# Designing a minibinder against an ECF sigma factor

The target is an RNA polymerase sigma-70 factor of the ECF subfamily, from Pedobacter.

Target sequence: MSPYNQESETQLLVLVREGDHAAFNEVYNRLYRALFGYAYHMIDDKFVCDDMVQDVFSWFWEHRAYHQINNLKSYLLAAIKYQAAKYIRRGMIRENHVLASLNTTSFTINDESLEFKELQAVINSSIHQLPEKCKEIFRMSREEQLSNREIAAKLGISEGTVAVQIKRALGKLRENLGNMHFWMYFFL

Starting binder: MKMTLEEAEEEIDDAGEAALDRFLEKISRGRDPTADELFEFDLALTEAFDEAEERVKRRLRRQ

Structure prediction before any mutation:
Amino acid sequence: MSPYNQESETQLLVLVREGDHAAFNEVYNRLYRALFGYAYHMIDDKFVCDDMVQDVFSWFWEHRAYHQINNLKSYLLAAIKYQAAKYIRRGMIRENHVLASLNTTSFTINDESLEFKELQAVINSSIHQLPEKCKEIFRMSREEQLSNREIAAKLGISEGTVAVQIKRALGKLRENLGNMHFWMYFFL
Amino acid sequence: MKMTLEEAEEEIDDAGEAALDRFLEKISRGRDPTADELFEFDLALTEAFDEAEERVKRRLRRQ
Repeated sequence: MSPYNQESETQLLVLVREGDHAAFNEVYNRLYRALFGYAYHMIDDKFVCDDMVQDVFSWFWEHRAYHQINNLKSYLLAAIKYQAAKYIRRGMIRENHVLASLNTTSFTINDESLEFKELQAVINSSIHQLPEKCKEIFRMSREEQLSNREIAAKLGISEGTVAVQIKRALGKLRENLGNMHFWMYFFL
Repeated sequence: MKMTLEEAEEEIDDAGEAALDRFLEKISRGRDPTADELFEFDLALTEAFDEAEERVKRRLRRQ
């Protein structure tokens, strides 16, 4: 049990910046499951996701004094997105693991997290409400993880048109989901 | 001087990290990023990687 289980995120960040390991462990305990679930949606490999989350927390610890962090969850989710993009670009998962996960419309992010199950249901309902062309492009981008260039080539349209359609799809999803739920889905 | 594979990968990684650092500096204290800010980050990250990969490919073709 952490000596800091009652402290606010802001209070913990001050302590972490000063090198307090117990505060760092409390941050890890509060956010690990959310970060792992987010990573797992991008990379369907539990061991890679666990390593990635640990790398992000190690990076956070090493850089604790360098950045002014006032929204820790957004900060760590952005770092996870960077690590996942780097991993995918090195071509280790693109063909086999991502394609296998795209055979389903949703994942169980965390079997013990009711909030993620409810989020998945709202996301799936919102995707069904998208216009068919927006839906197709959006699924290619988020579920098949194709670049805008690859989507444009597949559909015979410009990269600019792809970007416009993705922006429209994200705008409609934001209307349905609120900012924090939208943040989690956007980085899928 | 010939570019090694490791140097190529480091240049690509550094470009993505620079895009991450710019986003982290940009996000507002104490509030969630907007959907537009998240979209711009994703685009900036993709463009940074794409541009670095193209620069590396051009150098590798010349050696």

Every structure and outcome here is a model's prediction, and none has been measured in an experiment.

## Round 1: D21M

What happens when methionine replaces D21 in the binder's first helix? The modelled interface improves greatly. The aspartate has no lasting partner, whereas M21 rests against the target's W59 and H67. A flexible, nonpolar side chain probably suits these rings, although binder R31 loses its backbone hydrogen bond to target N71. D21M is carried forward.

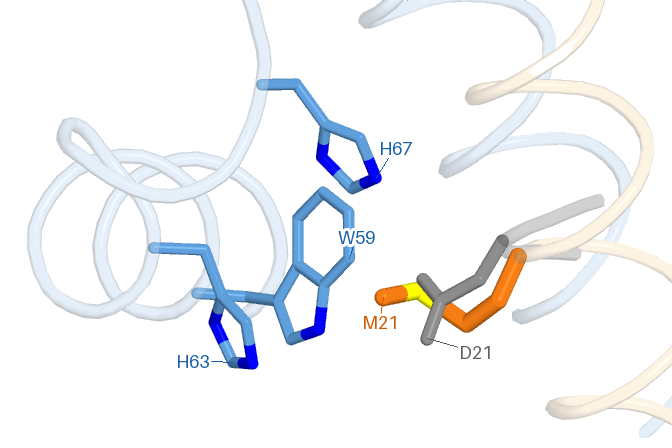
D21M near target W59, H63 and H67, with the old side chain in gray, the new one in orange and target residues in blue. These views use one predicted model apiece and draw its polar contacts as dashes; the text goes by what most predictions agree on, which may be fewer bonds.

## Round 2: D13E and D50Q

How do D13E in the first helix and D50Q in the second fare together? They give a better predicted binder. E13 keeps the contact with target K86 and the salt bridge to R90, but drops a backbone hydrogen bond to Y82. Q50 trades a salt bridge with target R89 for contacts with S147 and E150, where a neutral amide plausibly fits better than an acid. Both substitutions stay.

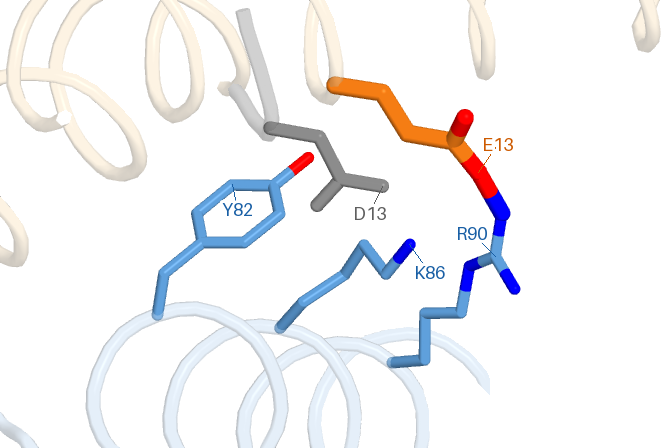
D13E beside target Y82, K86 and R90.

## Round 3: G30Q

What does G30Q do in the loop between the binder's helices? Predicted binding is reduced. Either residue only grazes target N70, but farther away Q50 loses target S147 and E53 loses target I93. The loop may need glycine's backbone freedom, so G30 remains.

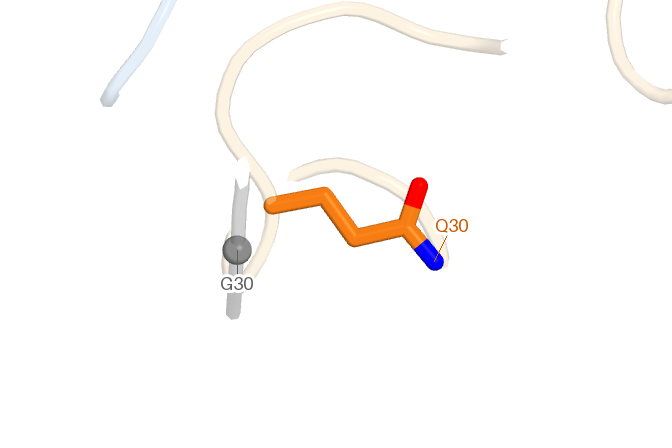
G30Q, with no target residue close enough to be drawn.

## Round 4: D32A, T46E and Q50D

What if D32A in the loop accompanies T46E and Q50D in the second helix? The modelled interface deteriorates sharply. A32 touches target N71 but cannot keep aspartate's hydrogen bond. E46 leaves target Q145 for F116 and R89, while D50 abandons S147 and E150 to pair with R89 too. The binder shifts, and its D42 loses salt bridges to target K81 and R142. Crowding acids around one arginine may pull it out of place. All three substitutions are dropped.

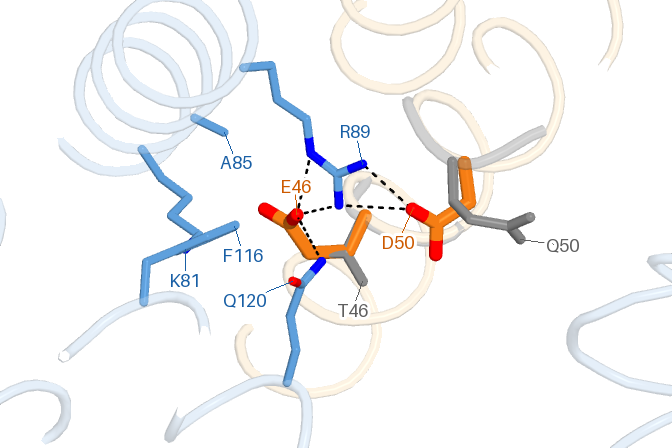
T46E and Q50D near target K81, R89 and F116, with the old binder laid onto the new pose.

## Round 5: L5F and E13D

Do L5F and E13D, both in the first helix, make a difference? Predicted binding is essentially unchanged. Neither residue at position 5 has a steady partner. D13 regains the backbone hydrogen bond to target Y82 and keeps K86 and R90. Either acid seems to serve, hinting that D50Q mattered more in round 2. The best design so far stands.

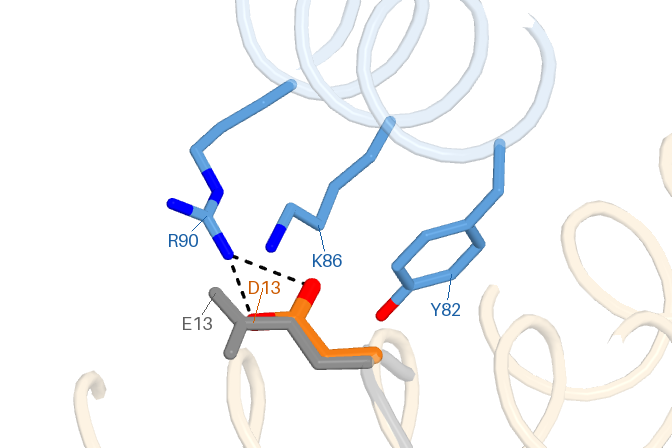
E13D beside target Y82, K86 and R90.

## Round 6: E9L and T46E

What comes of pairing E9L in the first helix with T46E? The pair is computed to be unfavorable. Where E9 has no steady contact, L9 lies against target R90, I93 and R94. E46 again swaps target Q145 for a salt bridge to R89. Meanwhile, the binder's L45, Q50 and E53 lose target A85, E150 and I93, respectively, so the new contacts may come at the second helix's expense. Neither substitution is kept.

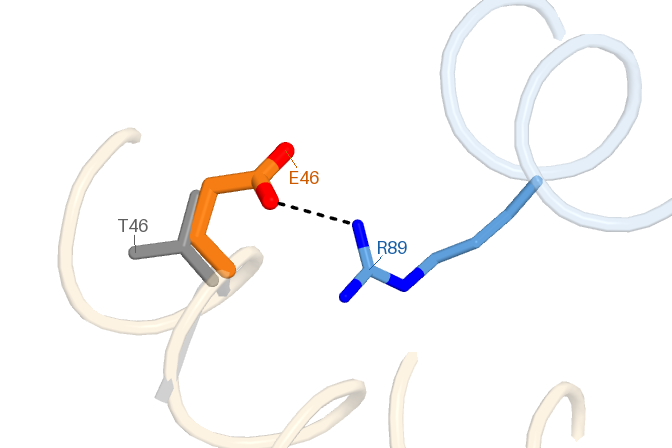
T46E beside target R89, with the old binder laid onto the new pose.

## Round 7: E9L

And E9L by itself? It makes a much poorer predicted binder. L9 reaches the same target residues, but the binder moves, separating F39 from target I166 and Q50 from S147 and E150. An acid may suit this arginine-rich patch better, even without a steady salt bridge. E9 stays.

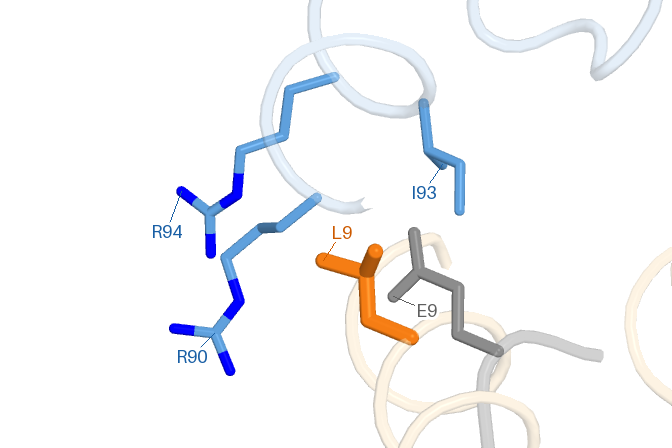
E9L near target R90, I93 and R94.

## Round 8: E17Y, F23K and F41L

How does the design respond to E17Y and F23K in the first helix, with F41L in the second? Predicted binding falls steeply, and the binder can no longer be placed reliably. Beforehand, E17 touches target Y82, F23 touches A78, and F41 touches A78 and K81. Replacing the rings around A78 with a charge and a smaller side chain could undo hydrophobic packing, but the three effects cannot be separated. The set is discarded.

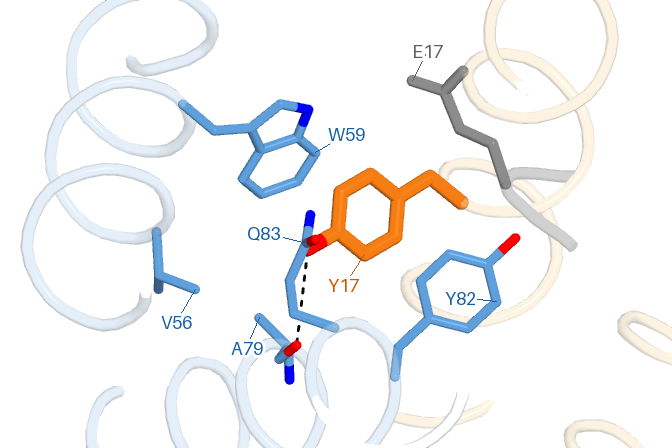
E17Y among target W59, A79, Y82 and Q83.

## Round 9: E17M

What about methionine at binder position 17? This is computed to be strongly unfavorable. M17 touches target Y82 just as E17 does, and binder R31 even recovers its backbone hydrogen bond to target N71. The contacts do not explain the decline, and E17 is retained.

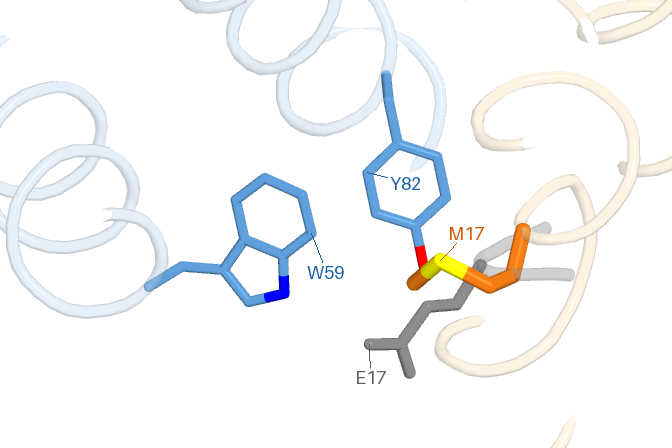
E17M near target W59 and Y82.

## Round 10: L20F, L24Y and T46D

What follows from L20F and L24Y in the first helix, plus T46D in the second? The modelled interface deteriorates severely, leaving no trustworthy placement. In the best design so far, L20 nestles among target W59, A78, A79 and Y82, L24 meets W59, H67 and Y75, and T46 touches Q145. Aromatic rings may be too bulky for the leucine sites, though the new acid could also contribute. None is adopted.

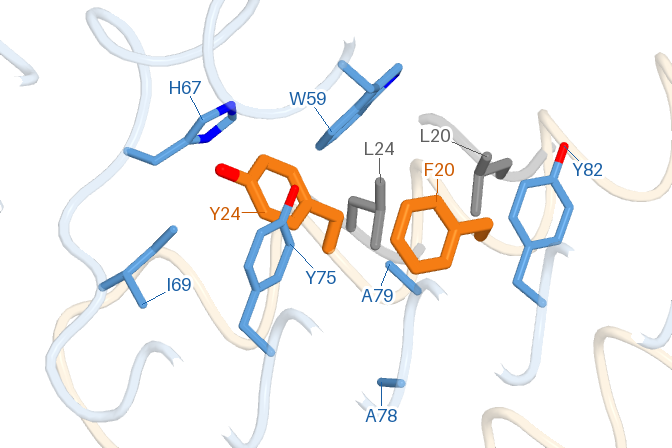
L24Y and L20F among target W59, H67, Y75, A78, A79 and Y82.

## Round 11: L5F and E9L

How does E9L behave alongside L5F? The result is a far poorer predicted binder. Both positions acquire target partners, H97 for F5 and R90 and I93 for L9. Yet binder L45, F49 and Q50 lose target A85, K86 and S147, respectively. Round 7 makes L9 the likelier cause, and the pair is set aside.

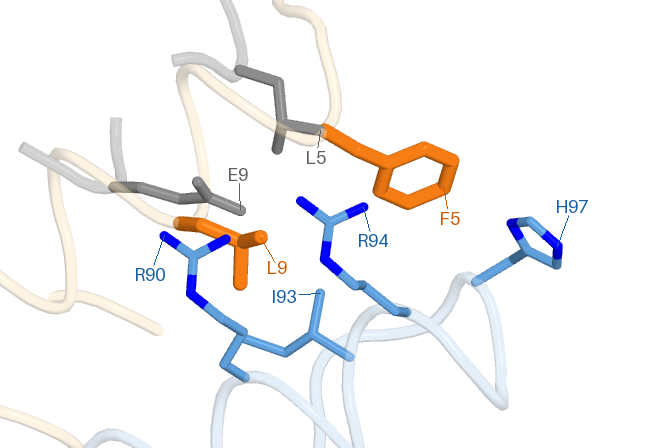
E9L and L5F near target R90, I93, R94 and H97.

## Round 12: E13I

What does isoleucine do at binder position 13? Predicted binding is greatly reduced, and the binder's position becomes uncertain. E13 lies against target K86 and forms a salt bridge with R90, which isoleucine cannot do. Since aspartate also serves here, negative charge is probably what counts. E13 remains.

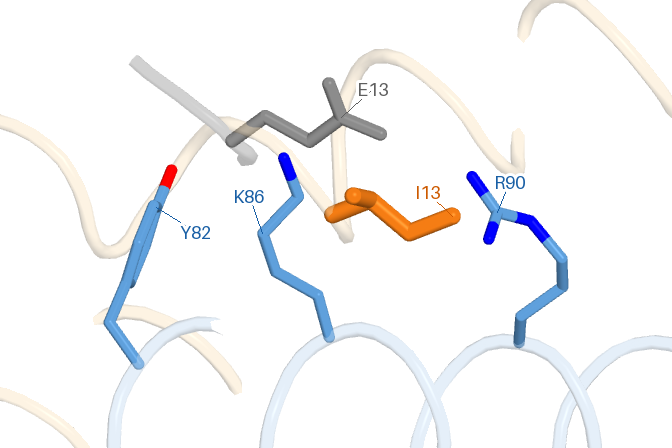
E13I beside target Y82, K86 and R90.

## Round 13: L43Q and T46H

Where do L43Q and T46H, both in the second helix, lead? The modelled interface deteriorates markedly. Position 43 stays peripheral, brushing target L170 instead of N148. H46 leaves target Q145, hydrogen bonds to R89 and S141, and presses against R142. The binder shifts, and its E17, L20 and M21 lose target Y82, A79 and H67, respectively. The larger histidine may lever the first helix away. Both substitutions are dropped.

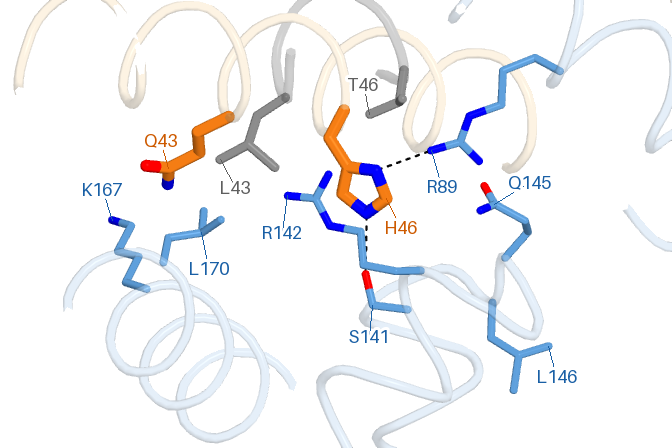
T46H and L43Q near target R89, S141, R142, Q145 and L170.

## Round 14: L5F, E25D and L43E

What is the effect of L5F and E25D in the first helix, with L43E in the second? Predicted binding is improved. Before and after, position 5 has no steady partner, 25 skims target H67, and 43 skims target N148. Binder F39 also loses target I166, so the contacts offer no explanation. Extra negative charge might suit the largely basic surface, but no single substitution can be credited. All three are carried forward.

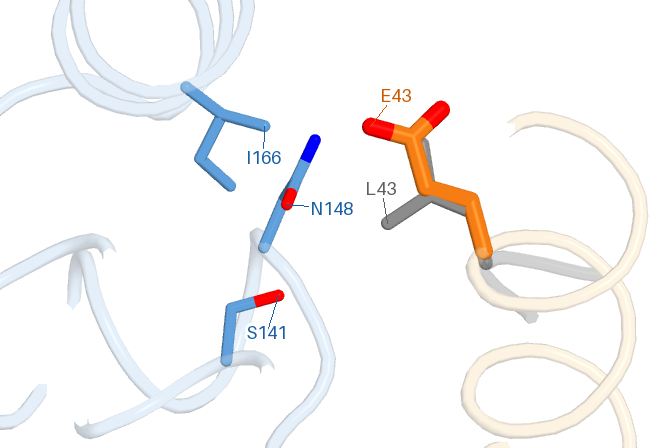
L43E near target S141, N148 and I166.

## Round 15: G30Q and Q50D

How do G30Q and Q50D work in combination? They are computed to be unfavorable. Q30, replacing a glycine that grazes target N70, makes a backbone hydrogen bond to N71. D50 again exchanges target S147 and E150 for a salt bridge to R89, while binder F39, L45 and T46 lose target Y185, A85 and Q145, respectively. G30Q is already unfavorable alone, so Q50D's share is unclear. Neither is kept.

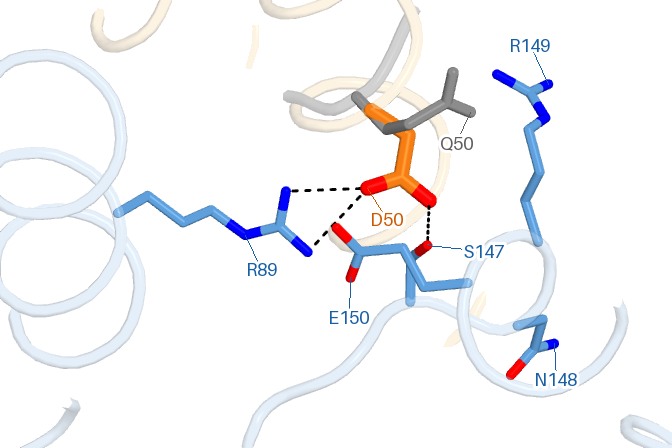
Q50D near target R89, S147, R149 and E150.

## The final design

The best design overall comes from round 14 and carries L5F, D13E, D21M, E25D, L43E and D50Q. It is a far better predicted binder than the start, with a confidently modelled interface.

Final binder: MKMTFEEAEEEIEDAGEAALMRFLDKISRGRDPTADELFEFDEALTEAFQEAEERVKRRLRRQ

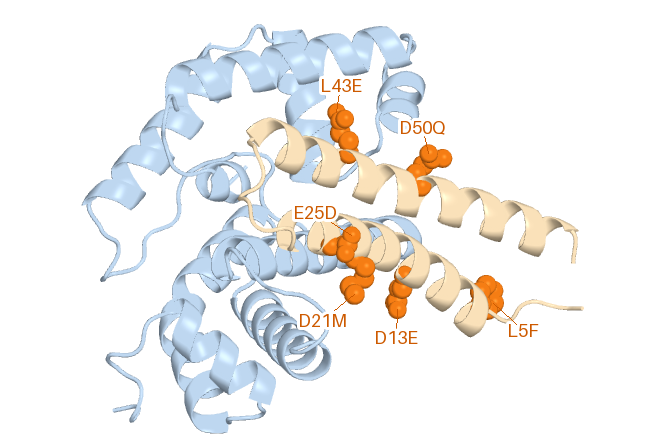
The final complex, with the target in pale blue, the binder in pale orange and side chains that differ from the start as orange spheres.

## What this target wants from a binder

The predictions favor a hydrophobic core bordered by acids. On the binder's first helix, L20, M21, F23 and L24 cover the target patch formed by W59, H67, Y75, A78 and Y82, with methionine at 21 the clearest single gain. On the second, F41, L45 and F49 lie along the target helix spanning A78 to R89, while L38 and F39 reach L170, F182, Y185 and F186.

At the edges, the predictions favor acids at binder positions 9 and 13, near target K86 and R90. In the final model, E9 holds the R90 salt bridge and E17 hydrogen bonds to target W59. Binder D36 pairs with target R174, D42 with K81 and R142, E53 with R89, and E54 with R149. Glycine at 30 and the neutral, polar T46 and Q50 also appear preferred.

They disfavor nonpolar replacements at binder positions 9, 13 and 17. Combinations that enlarge L20 and L24, replace F23 and F41, or put an acid or histidine at 46 also fare poorly. Here, a new contact often comes with the loss of established ones elsewhere.